# Antibody Fv variants against a Paenibacillus DUF1878 family protein

Target, a DUF1878 family protein from Paenibacillus: MIILTESLEEKVQRLELYVSLLRQITLEPEQYRLWDWIIANGLNEKQFNEIKNVLKKYVMSLKQETNIPTFDDISTELIQVLSPNEYIANPRGVFQLLRNAVKMAPYQSLQYYLNHTQE

Starting heavy (HC) and light (LC) chains, each numbered sequentially: VH: QVQLVQSGAEVKKPGSSVKVSCKASGGTLIGYAVHWVRQAPGQGLEWMGEITMFVDFTDYNQRFKGRVTITADESTSTAYMELSSLRSEDTAVYYCARLELLEDRPIVAIWGQGTLVTVSS VL: DIVMTQTPLSLSVTPGQPASISCRSSQSGLYAGAYIVLHWYLQKPGQSPQLLIYEASNRASGVPDRFSGSGSGTDFTLKISRVEAEDVGVYYCMQDLMGRLTFGQGTKLEIK

Modelled complex:
């Protein structure tokens, strides 16, 4: 097992993020299942920001009429973000992330990938 | 009950810019998509774009690309729409609208009162 | 680009009589399990739009049961079983496809 050392500044940033996520979960728990999943898996602020960027990229890509990226494409990018956490940095972890993400309005179209994982 | 309160009417000259605000009262805009929709006098509704603050998601109607900028201030739960290079045909009422979850489905349901922007030379 | 076509554009109805408004989309809005369906809005004179029917057939809170919606695919219909004076205004269909909103031209309803 590799133990990652988190600086005090990084820990404070992560805890401040979690407070912000928990406020939203308290108000709308079913909508914000992705936030709960982020907290439960100990993701840090850098990973949180990278997840947002990848999800936005693929939402925008789905609005194109041709050359739609595949599940393997989004999975590869998200696995990179989730590393080195071996429990979630795999296609099953990506599927869980997406299942939770589609409950949020900007990410609803990512349901496409949940329906096309076998393509 | 959530209400969206928009900034007051504005009169602008062609070539200038306008920035309209939309603030939630009795609730929040954070984590909800906020849409901007305009209505020229005697005309229908035209979608301009959307923002979801906190996750920094924006999308625009390509028809306005390059002239519209949608931003937000999370600390005040306020969304902004700025339209630049104003023309007389931009005279319209500008609405903000927020999603509401109806049976866990995100539906555009909560509308601001509208902001009249008049562009005249 | 998606075009939403409403018919008729104007409707004059005797109080107590039914009214029917059609909306046709140039594209079916269904996309995976999170497909977008059509919604109806009423804009009363001098007011902001208000949600009337969501997802083709569900009445929003406080909307009387004389309003009903139906349809699927590209063809949708709003019906008012008995028009009342308070129903005057402009009716818009709207398709929400992945957060991009497309409105029909509007149907102005007047009392004859």
């Amino acid at each position: 097992m590799i133990i990652l050392t988190e600086s005090l500044e990084e820990k404070v940033q992560r805890l401040e993020l979690y407070v912000s996520l928990l406020r939203q979960i308290t108000l709308e728990p079913e909508q914000y299942r992705l936030w709960d999943w982020i907290i439960a898996n100990g993701l840090n602020e850098k990973q949180f920001n990278e997840i947002k960027n990848v999800l936005k990229k693929y939402v925008m890509s789905l609005k194109q009429e041709t050359n739609i990226p595949t599940f393997d494409d989004i999975s590869t990018e998200l696995i990179q973000v989730l590393s080195p956490n071996e429990y979630i940095a795999n296609p099953r972890g990506v599927f869980q992330l997406l299942r939770n993400a589609v409950k949020m309005a900007p990410y609803q179209s990512l349901q496409y990938y949940l329906n096309h994982t076998q393509e | 009950q959530v209400q969206l309160v928009q900034s007051g009417a504005e009169v602008k000259k062609p070539g200038s810019s306008v920035k309209v605000s939309c603030k939630a009262s009795g609730g929040t805009l954070i984590g909800y998509a906020v849409h901007w929709v305009r209505q020229a006098p005697g005309q229908g509704l035209e979608w301009m774009g959307e923002i979801t603050m906190f996750v920094d998601f924006t999308d625009y109607n390509q028809r306005f690309k390059g002239r519209v900028t949608i931003t937000a201030d999370e600390s005040t739960s306020t969304a902004y729409m700025e339209l630049s290079s104003l023309r007389s045909e931009d005279t319209a009422v500008y609405y903000c609208a927020r999603l509401e979850l109806l049976e866990d489905r995100p539906i555009v349901a909560i509308w601001g009162q509208g902001t009249l922007v008049t562009v005249s030379s | 680009d998606i075009v939403m076509t409403q018919t008729p554009l104007s409707l004059s109805v005797t109080p107590g009589q039914p009214a029917s408004i059609s909306c046709r989309s140039s594209q079916s809005g269904l996309y995976a399990g999170a497909y977008i369906v059509l919604h109806w809005y009423l804009q009363k004179p001098g007011q902001s739009p208000q949600l009337l029917i969501y997802e083709a057939s569900n009445r929003a809170s406080g909307v009387p049961d004389r309003f009903s919606g139906s349809g699927s695919g590209t063809d949708f219909t709003l019906k008012i079983s008995r028009v009342e004076a308070e129903d005057v205004g402009v009716y818009y269909c709207m398709q929400d496809l992945m957060g991009r909103l497309t409105f029909g031209q509007g149907t102005k309803l007047e009392i004859k």

All structures and all effects on binding were computed, not measured.

## Step 1: HC Asn106, LC Val31

Asparagine went in place of HC Pro106, which had rested against target Gln108, and valine in place of LC Tyr31, which had grazed target Leu62, Ile68 and Ser109. The predicted effect on binding was positive, and this became the parent sequence. Asn106 hydrogen-bonded to target Gln108 and the Lys103 backbone, a plausible source of the gain, since Val31 made no lasting contact.

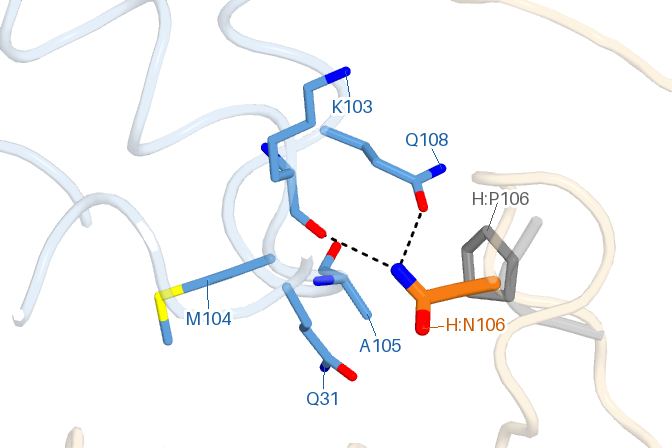
Asparagine (orange) in place of HC Pro106 (gray), with target Lys103, Ala105 and Gln108 (blue). Throughout, dashed lines are the polar contacts of just the one model drawn; the description keeps to bonds found in a majority of the models.

## Step 2: HC Asp55, HC Leu57

Aspartate was put in place of HC Val55, which had touched target Trp35, Lys52 and Tyr107, and leucine in place of HC Phe57, which had covered target Lys56, Val59, Met60 and Pro106. These CDR-H2 swaps were predicted to weaken binding greatly. No reliable pose emerged, perhaps because a charge had entered a largely nonpolar site.

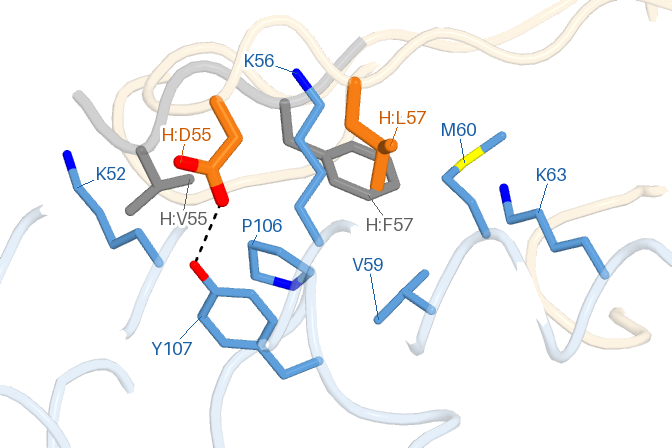
HC Asp55 and Leu57, with target Lys52, Val59 and Met60.

## Step 3: HC Ala53, HC Asp55

Aspartate in place of HC Val55 returned, alongside alanine in place of HC Met53, which had lacked a stable contact. The modelled complex seemed far more loosely bound, with no dependable pose. Aspartate, shared with step 2, was the likelier cause.

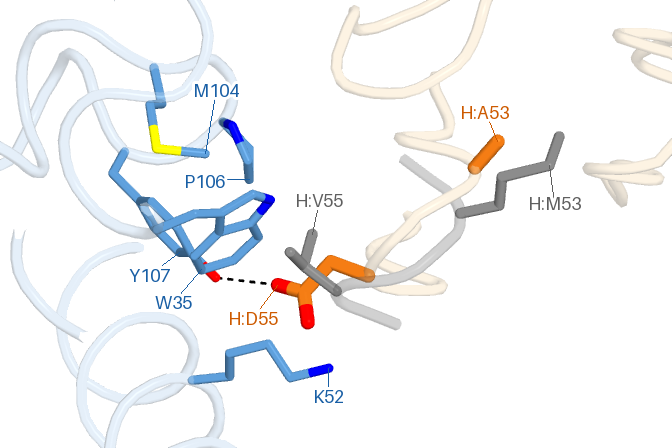
HC Ala53 and Asp55, with target Trp35, Lys52 and Tyr107.

## Step 4: HC Leu57, LC Leu98

Leucine went in place of both HC Phe57, on the patch around target Val59, and LC Met98, which had touched target Leu62, Lys63 and Ser109. The computed effect was about neutral, and the parent sequence stayed. Leu57 lost target Lys56 but held the rest of its patch, while Leu98 kept only Lys63. Similar hydrophobic chemistry apparently sufficed in this pairing.

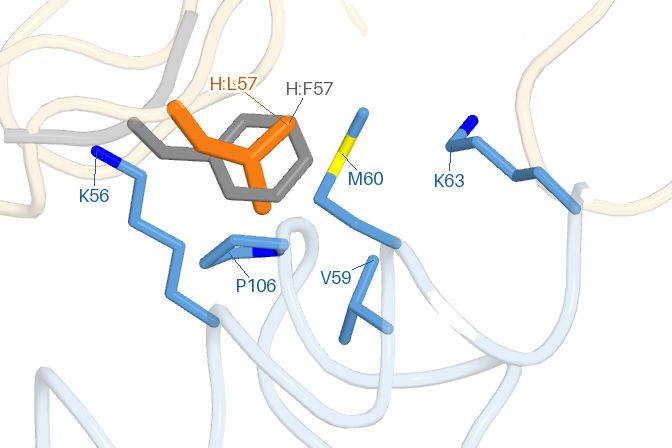
Leucine in place of HC Phe57, with target Val59, Met60 and Pro106.

## Step 5: HC Arg56, HC Glu59

This step put arginine in place of HC Asp56 and glutamate in place of HC Asp59, salt-bridge partners of target Lys52 and Lys63 respectively. The CDR-H2 pair sharply weakened predicted binding, leaving the pose uncertain. Repulsion between arginine and Lys52 was a likely contributor.

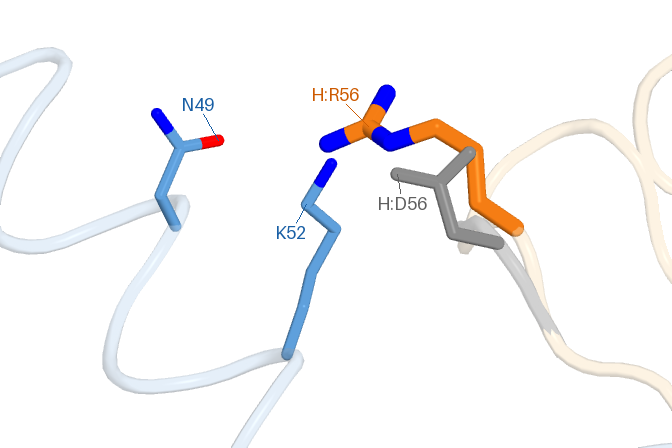
Arginine in place of HC Asp56, overlaid on the parent pose, with target Asn49 and Lys52.

## Step 6: HC Arg54, LC Arg33

Arginine went in place of HC Phe54, which had nestled against target Leu21, Trp35 and Phe48, and of LC Gly33, which had brushed target Tyr112. The modelled complex seemed much looser and had no trustworthy arrangement. The hydrophobic pocket probably accommodated a charge poorly.

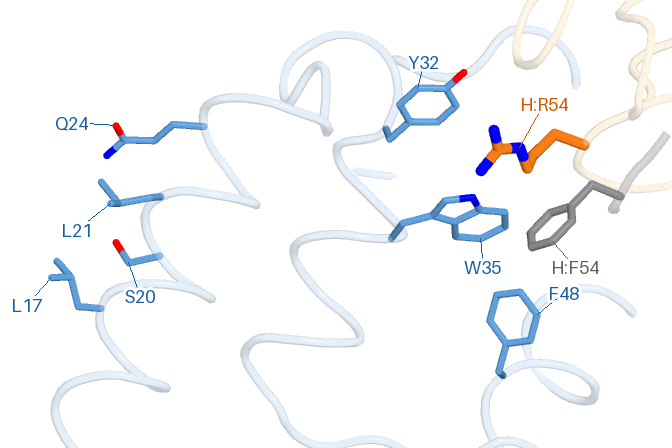
Arginine in place of HC Phe54, with target Leu21, Trp35 and Phe48.

## Step 7: HC Asp52, LC His32

Aspartate stood in place of HC Thr52, which had leaned on target Pro106, and histidine in place of LC Ala32, which had skimmed target Leu62, Ile68 and Tyr112. The predicted effect was strongly negative, and the binder could not be placed reliably. Charge beside the proline, or crowding by histidine, may have been responsible.

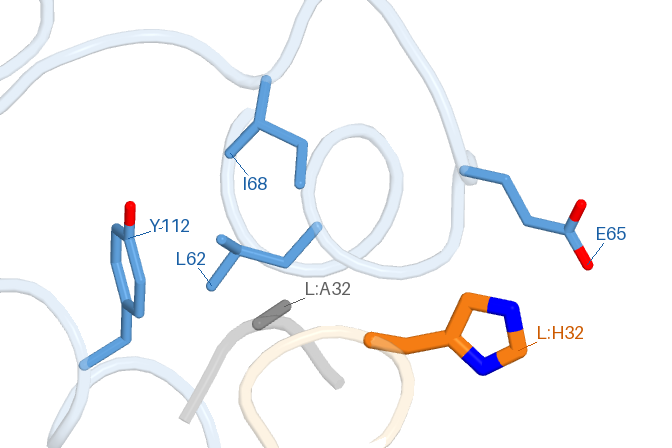
Histidine in place of LC Ala32, overlaid on the parent pose, with target Leu62, Ile68 and Tyr112.

## Step 8: HC His54, HC Gln55

Histidine went in place of HC Phe54 and glutamine in place of HC Val55, both previously against target Trp35. These neighbouring CDR-H2 swaps were expected to weaken binding severely. No pose was convincing, suggesting that even uncharged polar groups suited this patch poorly.

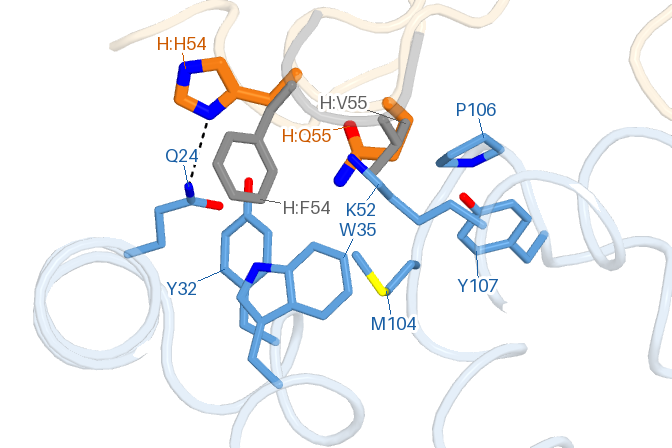
HC His54 and Gln55, with target Gln24, Trp35 and Lys52.

## Step 9: HC Ile33, LC Phe32

Isoleucine was put in place of HC Ala33, which had grazed target Ala105, and phenylalanine in place of LC Ala32, near target Leu62, Ile68 and Tyr112. The modelled complex seemed more loosely bound. Ile33 met target Ala105 and Pro106, and Phe32 met target Glu65, Ile68 and Tyr112. However, HC Gly31 and Asn106 each lost a hydrogen bond, so the bulk may have shifted the binder.

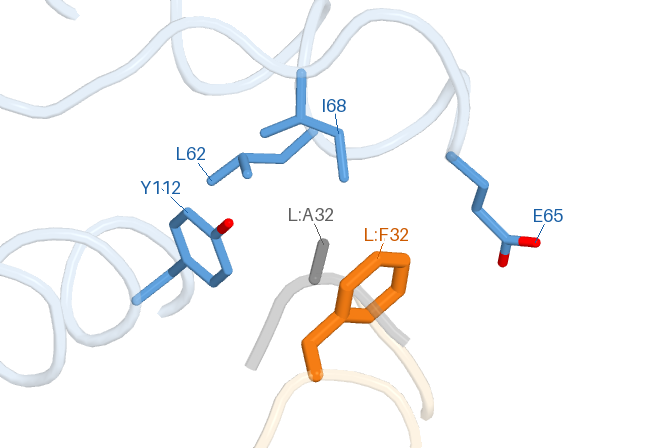
Phenylalanine in place of LC Ala32, with target Glu65, Ile68 and Tyr112.

## Step 10: HC His32, LC Tyr31

Histidine went in place of HC Tyr32, which had hydrogen-bonded to target Glu28, and tyrosine returned in place of LC Val31, which had no regular partner. The predicted effect was strongly positive, and both swaps entered the parent sequence. His32 only brushed target Glu28, Gln31 and Tyr32, as Tyr31 did target Leu62, Gln64 and Glu65. These faint contacts did not explain the gain.

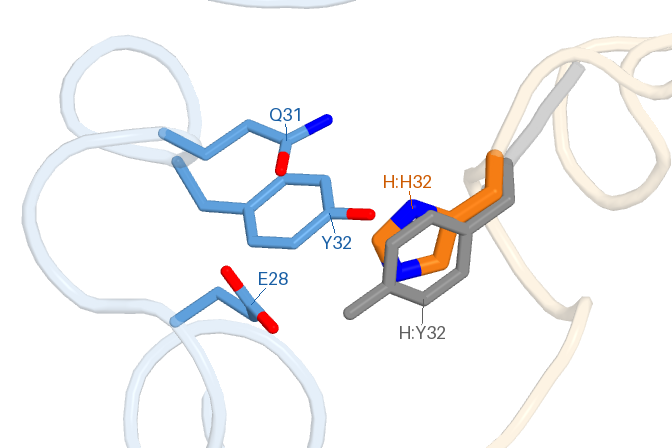
Histidine in place of HC Tyr32, with target Glu28, Gln31 and Tyr32.

## Step 11: HC Tyr55, LC Glu100

Tyrosine stood in place of HC Val55, which had touched target Trp35 and Lys52, and glutamate in place of LC Arg100, which had lain against the like-charged target Lys63. These CDR-H2 and CDR-L3 swaps greatly weakened computed binding, and the pose was unresolved. Tyrosine may have been too large, outweighing any benefit from an acid near Lys63.

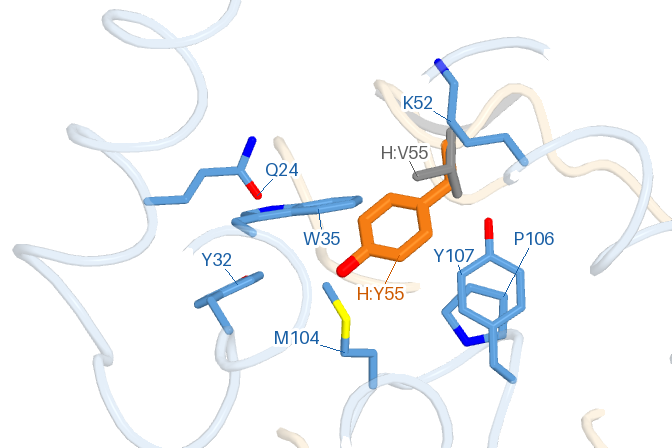
Tyrosine in place of HC Val55, with target Trp35, Lys52 and Tyr107.

## Step 12: HC Ser30, HC Leu57

Serine went in place of HC Ile30, which had rested on target Gln24, and leucine in place of HC Phe57, on the target's Val59 patch. The modelled complex seemed far more loosely bound. Ser30 made a backbone hydrogen bond to target Tyr32 but left Gln24, and Leu57 retained only Val59. Since leucine had been tolerated in step 4, serine or the combined loss of packing was probably to blame.

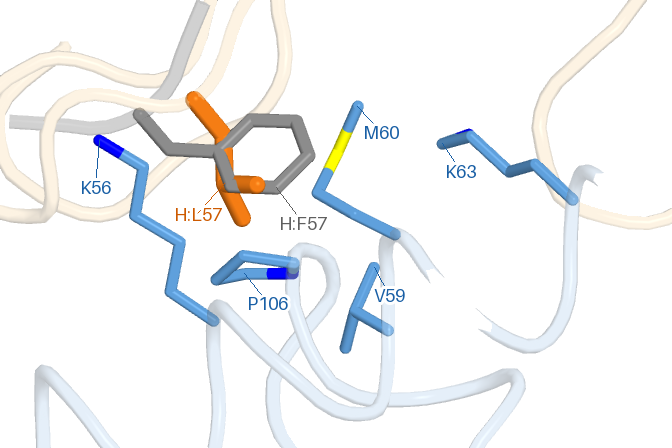
Leucine in place of HC Phe57, with target Lys56, Val59 and Met60.

## Step 13: HC Gln106, LC Leu98

Glutamine was put in place of HC Asn106, which had hydrogen-bonded to target Lys103 and Gln108, and leucine in place of LC Met98, which had contacted target Lys63 and Ser109. The predicted effect was positive, giving a new parent sequence. Gln106 kept both bonds, added one to target Gln31 and lay against Met104, Ala105 and Gln108, while Leu98 rested on target Lys63. Glutamine's longer reach probably helped, though neither swap was tested alone.

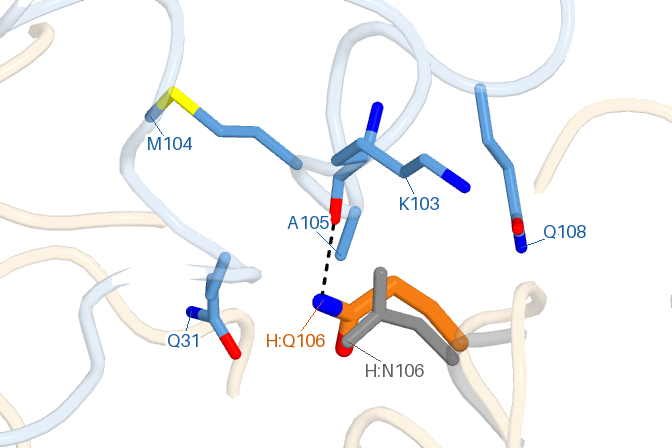
Glutamine in place of HC Asn106, with target Gln31, Lys103 and Gln108.

## Step 14: HC Met59, HC Ser101

Methionine went in place of HC Asp59, the salt-bridge partner of target Lys63, and serine in place of HC Leu101, which had touched target Glu30 and Gln31. These CDR-H2 and CDR-H3 swaps were predicted to weaken binding drastically. No credible pose remained, plausibly because a charge pair and a packing contact were removed together.

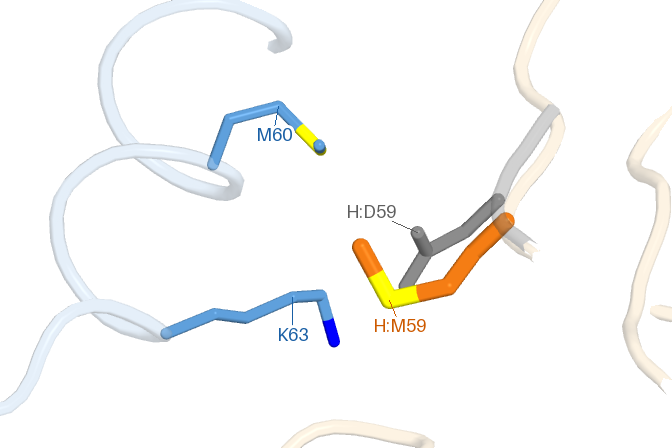
Methionine in place of HC Asp59, with target Met60 and Lys63.

## Step 15: HC Met56, LC Gln100

Methionine stood in place of HC Asp56, which had paired with target Lys52, and glutamine in place of LC Arg100, beside target Lys63. The modelled complex seemed looser. Met56 merely grazed target Lys56, and Gln100 hardly reached Lys63. Easing the repulsion apparently did not repay the lost salt bridge and packing.

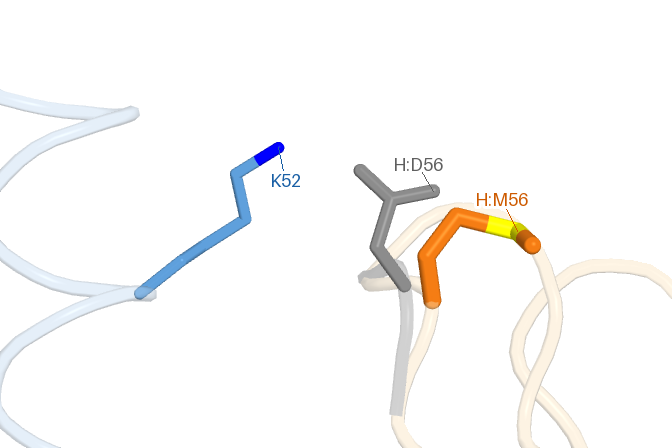
Methionine in place of HC Asp56, with target Lys52.

## Step 16: HC Gly59, HC Lys98

Glycine went in place of HC Asp59, which had engaged target Met60 and Lys63, and lysine in place of HC Arg98, which had skimmed target Glu28. The computed effect was strongly negative. Neither new residue held a contact, and HC Asp56 lost its salt bridge to target Lys52. Losing both charge pairs was the likely reason.

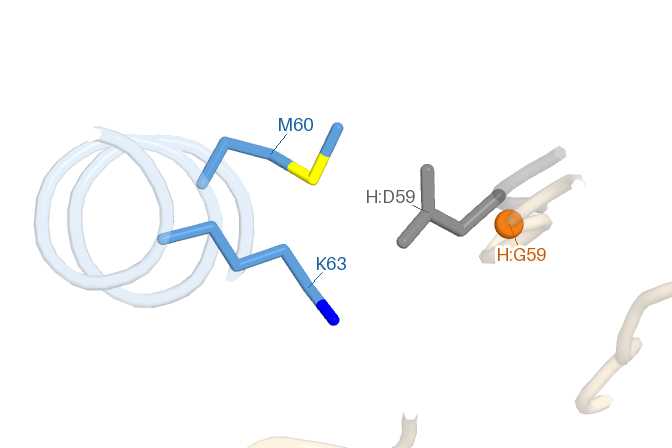
Glycine in place of HC Asp59, with target Met60 and Lys63.

## Final design and what the predictions favored

The best variant came from step 13: VH: QVQLVQSGAEVKKPGSSVKVSCKASGGTLIGHAVHWVRQAPGQGLEWMGEITMFVDFTDYNQRFKGRVTITADESTSTAYMELSSLRSEDTAVYYCARLELLEDRQIVAIWGQGTLVTVSS VL: DIVMTQTPLSLSVTPGQPASISCRSSQSGLYAGAYIVLHWYLQKPGQSPQLLIYEASNRASGVPDRFSGSGSGTDFTLKISRVEAEDVGVYYCMQDLLGRLTFGQGTKLEIK

It differed from the start by HC His32, HC Gln106 and LC Leu98, and was predicted to bind far better. In its confidently modelled interface, His32 hydrogen-bonded to target Glu28 and Gln31.

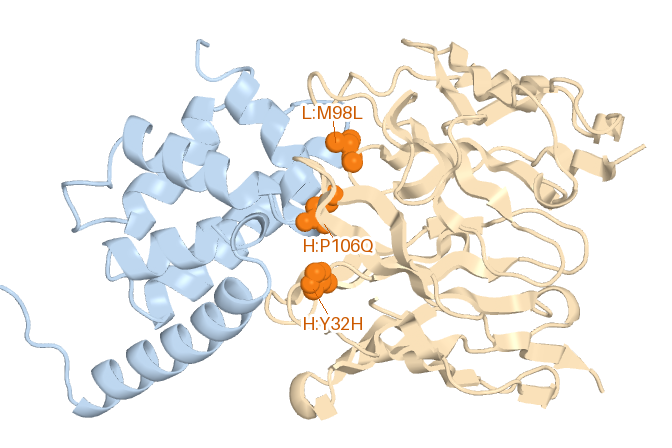
The final complex, with the target pale blue, the binder pale orange and the changed side chains as orange spheres.

Swaps came in pairs, so single-position preferences remained inferences. The predictions favored a hydrophobic CDR-H2 core: HC Phe54 against target Leu21, Trp35 and Phe48, compact HC Val55 beside Trp35, and HC Phe57 over target Val59, Met60 and Pro106. Two acids, HC Asp56 and Asp59, paired with target Lys52 and Lys63. Around this core, the preferred design had a long amide at HC 106, histidine at HC 32, tyrosine at LC 31, and nonpolar side chains at HC 30, HC 101 and LC 98.

The predictions argued against polar or charged residues at HC 54 and 55, added bulk at HC 33, HC 55 or LC 32, an acid at HC 52, and the removal of either salt-bridging aspartate.